The target is pyridoxamine 5'-phosphate oxidase from Actinomycetes. The site is mostly a face of β-strands, with exposed hydrophobic side chains bordered by charged ones.

Target sequence: MTGTGPAPASPPGTRMVALDRQESLRLLAGVPMGRVGLTQEALPVIRPANHLVTAEGDIIIRTHAGAALLSSATQSAVVVYEADRIDEAAHTGWSVMVTGRASRVTDPRLLSRYDAALTPWVSRDMEYVVRIPSEPVTGYRLER

Starting minibinder, 77 residues: DKARTARYKKLLTRLEKAAEKIEDRLAIQVFIAEVDEMLENTDDKKLRKRLKAQRKKLEEKAEQYPFSGPLAKLANQ

Predicted structure:
Amino acid sequence: MTGTGPAPASPPGTRMVALDRQESLRLLAGVPMGRVGLTQEALPVIRPANHLVTAEGDIIIRTHAGAALLSSATQSAVVVYEADRIDEAAHTGWSVMVTGRASRVTDPRLLSRYDAALTPWVSRDMEYVVRIPSEPVTGYRLER
Amino acid sequence: DKARTARYKKLLTRLEKAAEKIEDRLAIQVFIAEVDEMLENTDDKKLRKRLKAQRKKLEEKAEQYPFSGPLAKLANQ
């Protein structure tokens, strides 16, 4: 029987497990920070961000990258958001990536709610609150 | 329009070259997102053919790199 080739080799005593959407979003919701990626002039730009996950599966982030994300006339950009958790001693962990079109949150009631729910960083001017709908989601877990 | 098509051709040429050297899943996914954005915003048949070809290459490469950052290092030890 011919099957697809195996995923990239795991270290001995570990294996990779693909995660479905529900589990991926659950894991993402369990950590407060990740990284947002986009392109600028065909180069990848990756920046840290605090996030939360709404009940609808949207990713809400606060980031200085908002100006770069939303500098076009459309005030939106397609981005990838990634978060992970690693236990190096146990050789376990997971990574989740979400792709979606980011847009700025401007509704004052939503802004107040999201600011209260997002993990505090350092108080800064010029940060944006950005919404990323979770169109495709991919996740992987490394298990013993 | 003609200006957007010319800009996309230039960006795609740069992306094609950069993509050959990438070995990081997050960077690969960022490039896929950029290609998809261009596909949504052009009707030029020749450009769309190049974009679809590059997207296929990126998807194949993504299968080789399921992780990014610290987890990728752990998985490769």

At the start, the binder's helix 2 lay across target I46, V78, V80 and M97, while helix 1 reached target E41. A binder loop and helix 4 covered a patch around target M16, I86, Y140 and L142. Every structure and binding verdict here comes from prediction rather than measurement. Each mutant was compared with the parent, meaning the best design up to that point.

## Q29M+E34G+E37Q

Q29M+E34G+E37Q was evaluated for binding, and the predicted effect was favorable. Binder Q37 traded the glutamate's salt bridge with target R101 for hydrogen bonds to the target backbone at S76 and V78, plus packing against A77 and V78. An amide can both donate and accept hydrogen bonds, which may suit this exposed backbone. Binder G34 gave up a hydrogen bond to target T39, while M29 offered a greasier surface to the same partners, target V80 and M97. No change can be credited alone, and all three were carried forward.

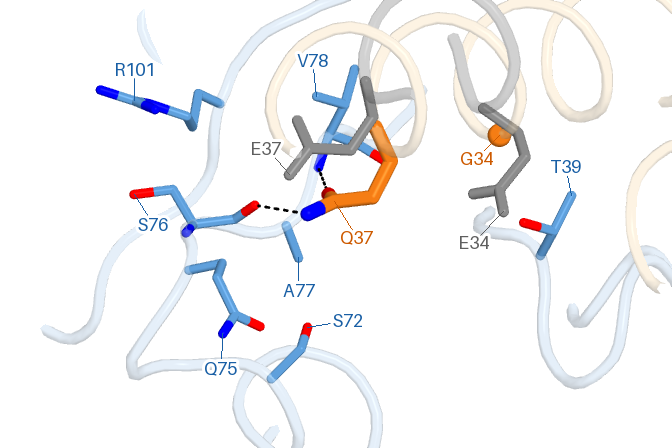
E37Q and E34G near target T39, S76, V78 and R101, with old side chains gray, new ones orange and target residues blue. The close-ups each come from a single predicted structure, whose polar contacts are dashed; the text follows the consensus of the predictions, so the two can differ.

## L26Y+P66M+L74F

In predicted binding, L26Y+P66M+L74F made the binder far inferior to the parent. Binder Y26 kept the leucine's neighbors and added hydrogen bonds to the target backbone at R35, G37 and V80. However, binder M66 lost target Y140, and F74 lost target L142. Those losses, or the tyrosine's bulk, may have outweighed the new bonds.

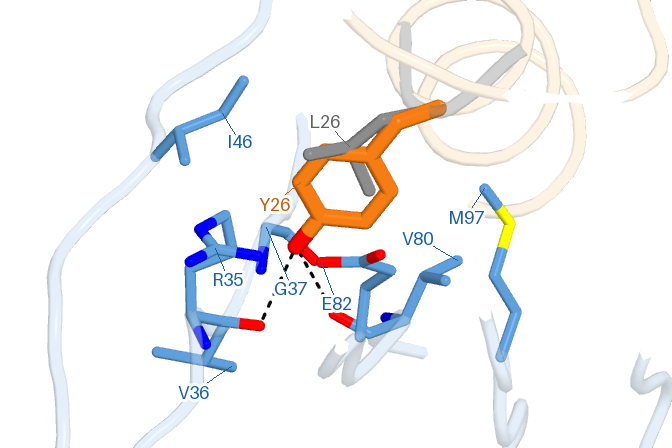
L26Y among target R35, G37, I46, V80, E82 and M97.

## V30N+G34V

It seems that V30N+G34V, placed in the parent, was very unfavorable to modelled binding. Binder V30 had nestled among target G37, L38, P44, I46 and V80, while G34 only grazed target T39. The mutant could not be placed reliably, so there were no new contacts to read. Burying a polar amide in that largely nonpolar spot was a plausible cost.

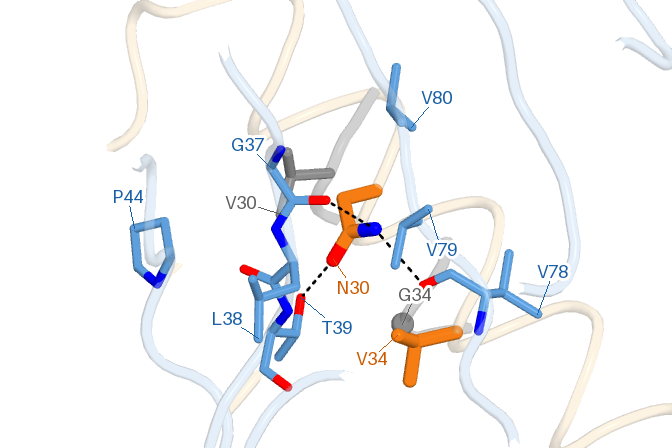
V30N and G34V beside target G37, L38, T39, P44 and V80.

## A18V+Q37M

For A18V+Q37M, the computed call was strongly unfavorable. Binder M37 found no stable partner, and its side chain could not replace the glutamine's hydrogen bonds to the target backbone. Binder V18 only brushed target L43, as alanine had. The salt bridge from binder R14 to target E41 also disappeared, so the damage may have come from both helices.

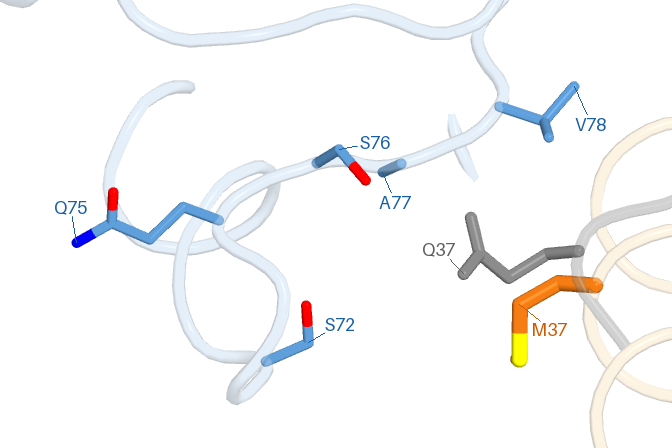
Q37M beside target S76, A77 and V78.

## L15F+M29A+L74F

L15F+M29A+L74F was predicted to leave the binder inferior to the parent. Binder F15 made fuller contact with target A42, and F74 exchanged target L142 for E88 while staying against H91. Shortening binder M29 to alanine kept target V80 but let go of M97. The added rings presumably did not repay the lost hydrophobic packing.

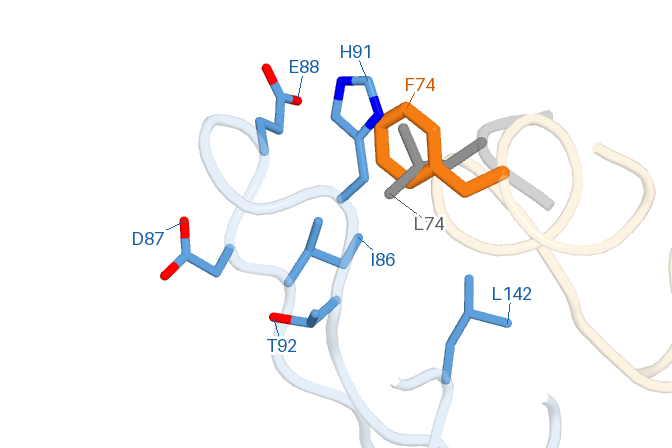
L74F near target E88, H91 and L142.

## L11V+L26Y+Q37V

Placed in the parent, L11V+L26Y+Q37V appeared highly unfavorable to predicted binding. Binder L11 had rested on target E41 and A42, L26 on target I46, E82 and M97, and Q37 had bonded to the target backbone. No trustworthy arrangement emerged for the mutant. Valine cannot make the glutamine's side-chain hydrogen bonds, but any of the changes could have contributed.

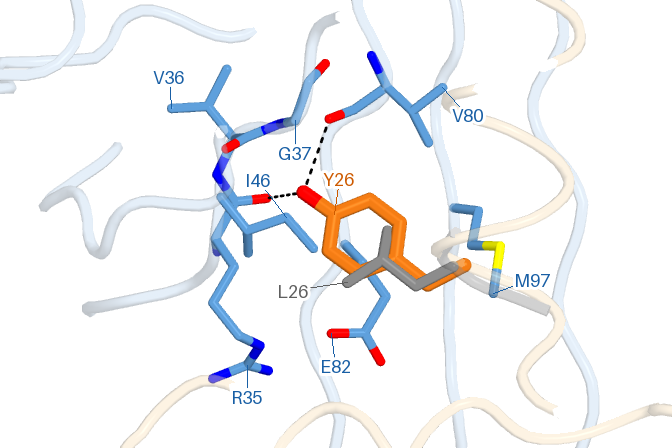
L26Y with target R35, I46, V80, E82 and M97.

## Q37Y+E40N

The prediction for Q37Y+E40N came out strongly unfavorable. Binder Y37 lost the hydrogen bonds to target S76 and V78 and merely skimmed S72. Binder N40, shorter than glutamate and uncharged, lost the salt bridge to target R101. This end of helix 2 probably suffered from losing neighboring polar anchors together.

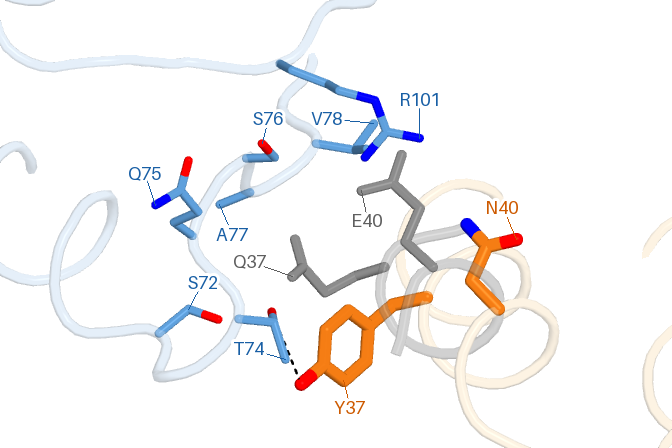
Q37Y and E40N near target S72, S76, V78 and R101.

## R25Q+L74Q

In modelled binding, R25Q+L74Q fell below the parent. Binder Q25 still lay against target M97, as arginine had. Binder Q74 lost target L142 and hardly reached H91, while nearby binder L71 came away from target W94. The contacts suggest loosened packing under helix 4, although R25Q was not tested separately.

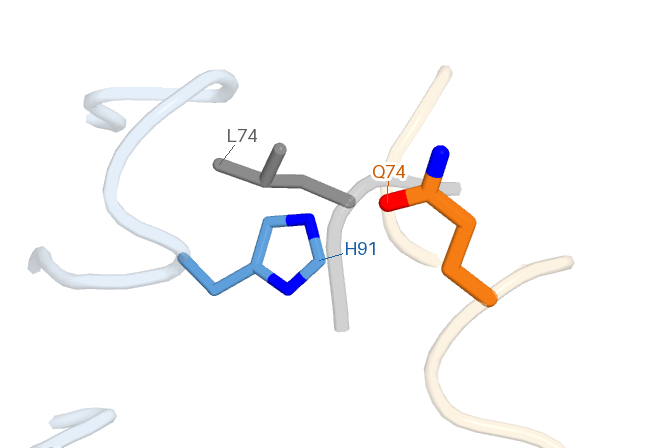
L74Q beside target H91, with the old binder laid onto the new pose.

## I22T+V30I

It seems that I22T+V30I was very favorable to predicted binding. Binder I30 kept the valine's contacts with target G37, L38, P44, I46 and V80 and also reached T39. Isoleucine adds a carbon while keeping the β-branch, so it plausibly filled the space better. Binder position 22, in a loop, made no lasting target contact before or after, though an indirect effect remains possible. Both changes went into the new parent.

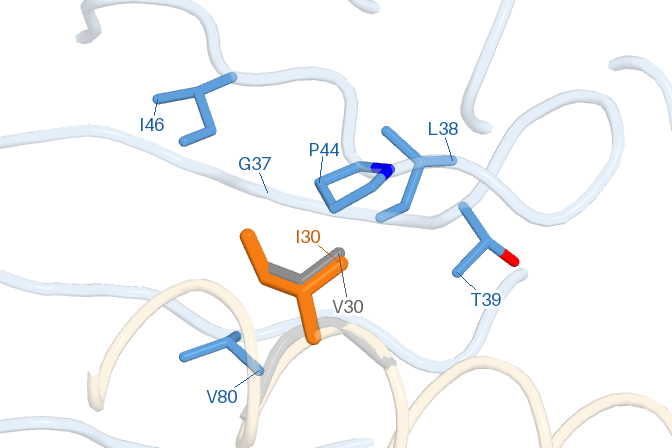
V30I among target G37, L38, T39, P44, I46 and V80.

## I30T+Q37Y

When I30T+Q37Y was evaluated, the computed call was strongly unfavorable. Binder T30 kept the β-branch but no longer reached target I46 or V80, suggesting that size and nonpolar surface mattered too. Binder Y37 lost the packing on target A77 and V78 and the bond to the V78 backbone, leaving only a glancing contact with R101.

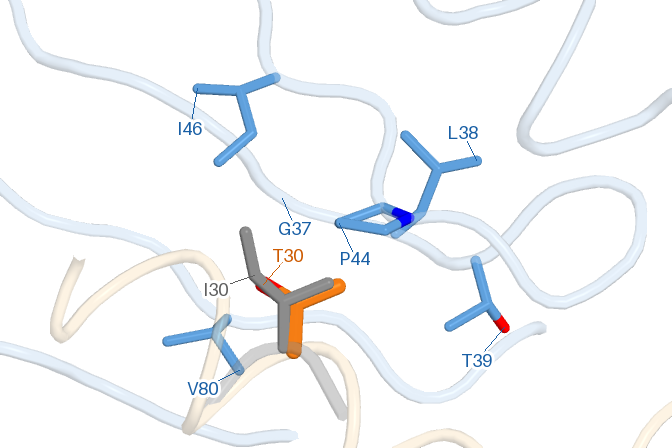
I30T near target T39, P44, I46 and V80.

## A27T+I30L+Q37D

A27T+I30L+Q37D made the binder far inferior to the parent in expected binding. Binder L30, the same size as isoleucine but branched differently, lost target T39. Binder D37 formed a salt bridge with target R101 instead of bonding to the V78 backbone, recalling the starting glutamate. Binder T27 remained marginal near target P44. The new charge pair apparently could not make up for the lost fit.

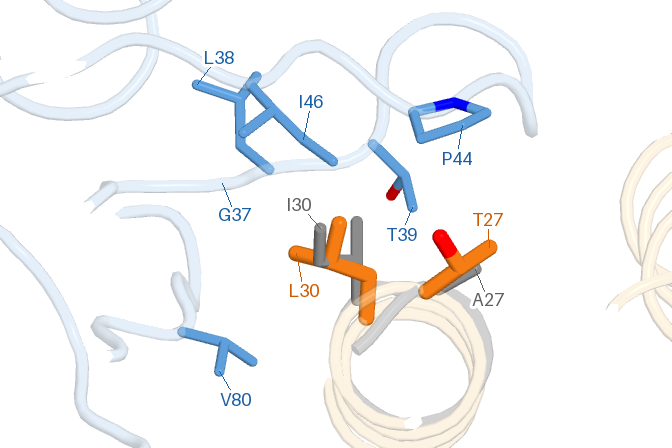
I30L and A27T near target T39, P44, I46 and V80.

## R14G+A18I+P70Y

In the parent, R14G+A18I+P70Y looked very unfavorable to computed binding. Removing binder R14 erased its salt bridge and backbone hydrogen bond with target E41, and glycine may also have loosened helix 1. Binder I18 gained packing against target A42 and L43, but Y70 left target I86. The binder shifted as a whole, and its L71 lost target I86 and G93.

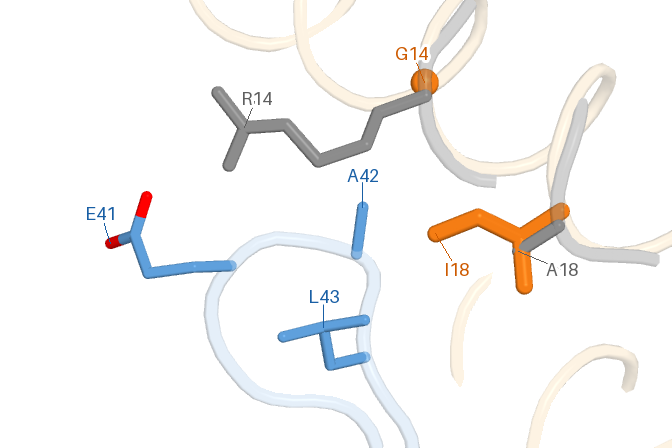
R14G and A18I beside target E41, A42 and L43.

## Q37E+F67L

The predicted verdict on Q37E+F67L was unfavorable. Binder E37 still touched target A77 but lost the hydrogen bond to the V78 backbone. Glutamate has nearly the shape of glutamine without its NH2 group, which hints that the donor mattered. Binder L67 also lost the phenylalanine's reach to target L142, so this was not a clean test of the reversion.

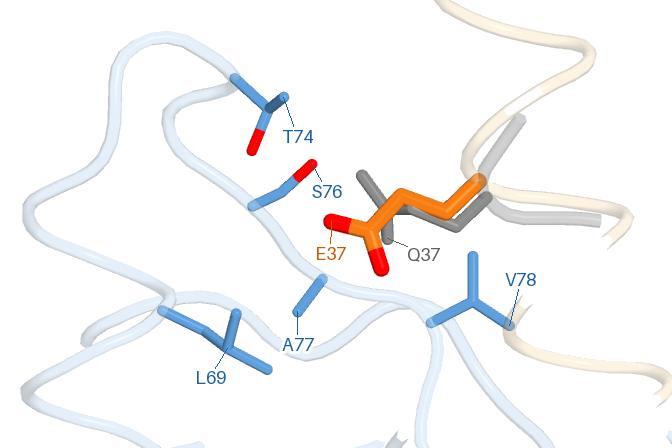
Q37E next to target S76, A77 and V78.

## L15R+P66S

L15R+P66S was modelled as far inferior to the parent in binding. Binder position 15 only grazed target A42 with either side chain. Binder S66 kept target M16 but lost Y140, as did binder R25, and binder L74 lost its backbone hydrogen bond to target H91. Proline may have held the loop in shape, but the contacts do not fully explain so large a drop.

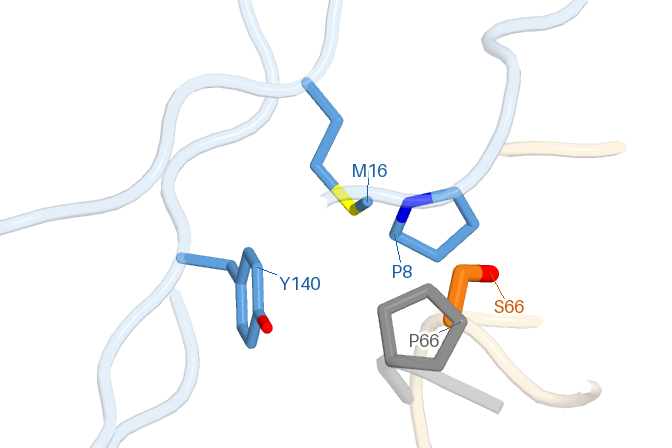
P66S near target P8, M16 and Y140.

## L15A+A33N+L74R

It seems that L15A+A33N+L74R was highly unfavorable to predicted binding. Binder R74 gained a salt bridge with target E88 but gave up H91 and L142. Binder N33 kept target V78 and lost V79, A15 stayed peripheral, and the binder moved on the target. Polar groups were probably poor substitutes for the close packing of alanine and leucine.

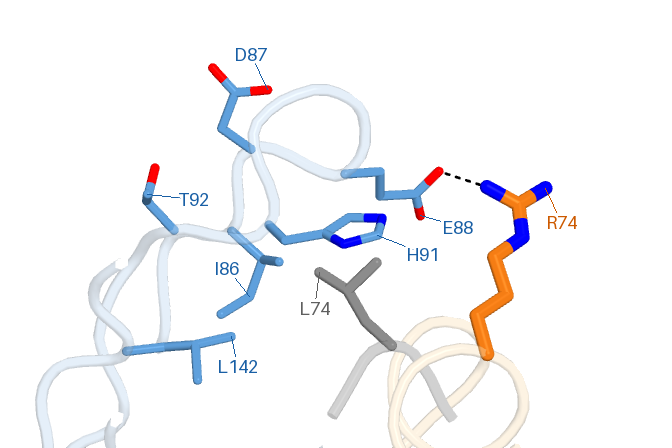
L74R near target E88, H91 and L142.

## N41L+L71W

N41L+L71W was evaluated, and its modelled effect on binding was unfavorable. Binder L71 had sat against target I86, G93, W94, S95 and L142. Tryptophan left target G93, W94 and S95 for E88 and H91, perhaps because it was too large for the leucine's seat. Neighboring binder P70 and L74 lost contacts too, while position 41 had no consistent partner either way.

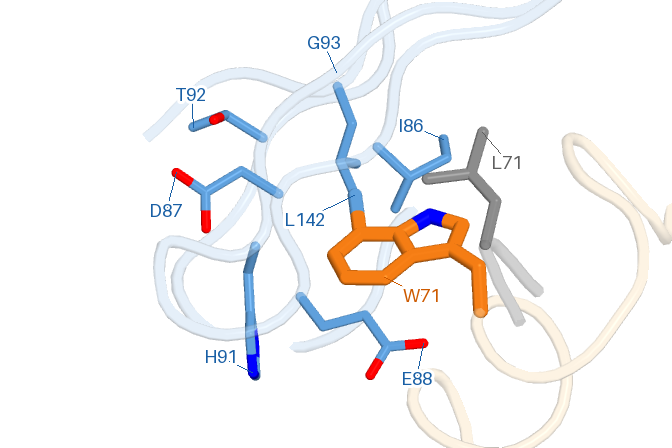
L71W among target I86, E88, H91, G93 and L142.

## I30A+E40N+P70A

In predicted binding, I30A+E40N+P70A left the binder far below the parent. Binder A30 gained a backbone hydrogen bond to target T39 but fell short of I46 and V80. Binder N40 reduced the salt bridge with target R101 to a hydrogen bond, and A70 scarcely met target I86. Binder R14 also released target E41, so the cost was probably spread across the interface.

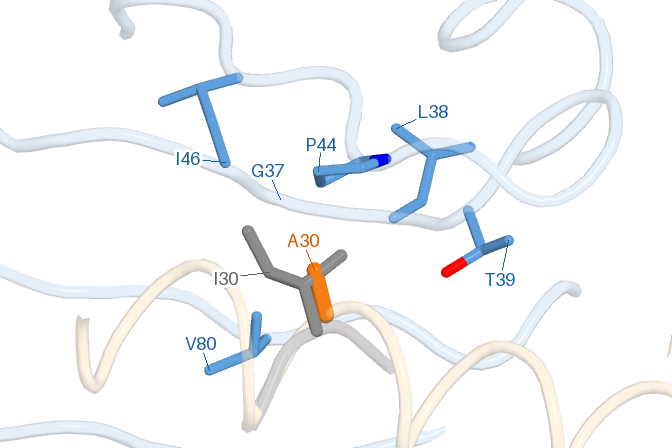
I30A among target G37, T39, P44, I46 and V80.

## The best design and what the target wants

The best design was the start plus I22T+Q29M+V30I+E34G+E37Q. It was predicted to bind far better than the start, with a confidently modelled interface.

Final sequence: DKARTARYKKLLTRLEKAAEKTEDRLAIMIFIAGVDQMLENTDDKKLRKRLKAQRKKLEEKAEQYPFSGPLAKLANQ

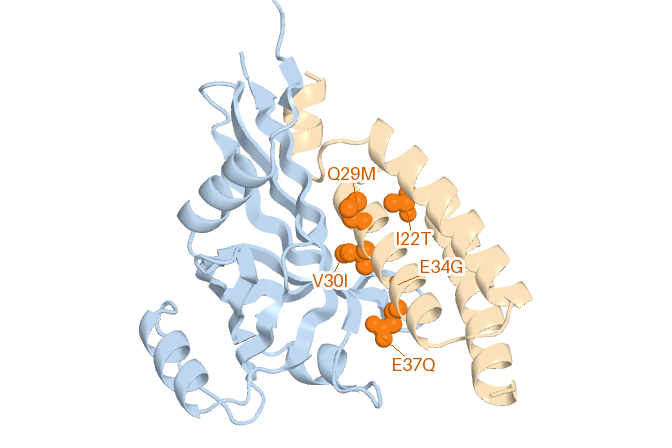
The final complex, with the target pale blue, the binder pale orange and side chains that differ from the start as orange spheres.

Every mutant combined changes, so preferences at single positions are inferences. On helix 2, the predictions favor a hydrophobic center: isoleucine at binder position 30, spanning target T39, P44, I46 and V80, flanked by binder L26, M29 and a small A33. Around it they favor well-matched polar groups, namely glutamine at 37 for the backbone of target V78, glutamate at 40 for target R101, and arginine at 14 for target E41.

At the other patch, they favor binder proline 66 and an aromatic residue at 67 against target M16 and Y140, and proline 70 against target I86. Leucines at binder 71 and 74 appear to suit the surface around target H91, G93 and L142.

The predictions argue against small or polar residues, or even leucine, at binder position 30, against acidic or hydrophobic replacements at 37, and against large rings at 71 or 74 and polar side chains at 74. They also discourage trading an existing fit for a new hydrogen bond or salt bridge on sight, since several mutants gained one and still fell far below the parent.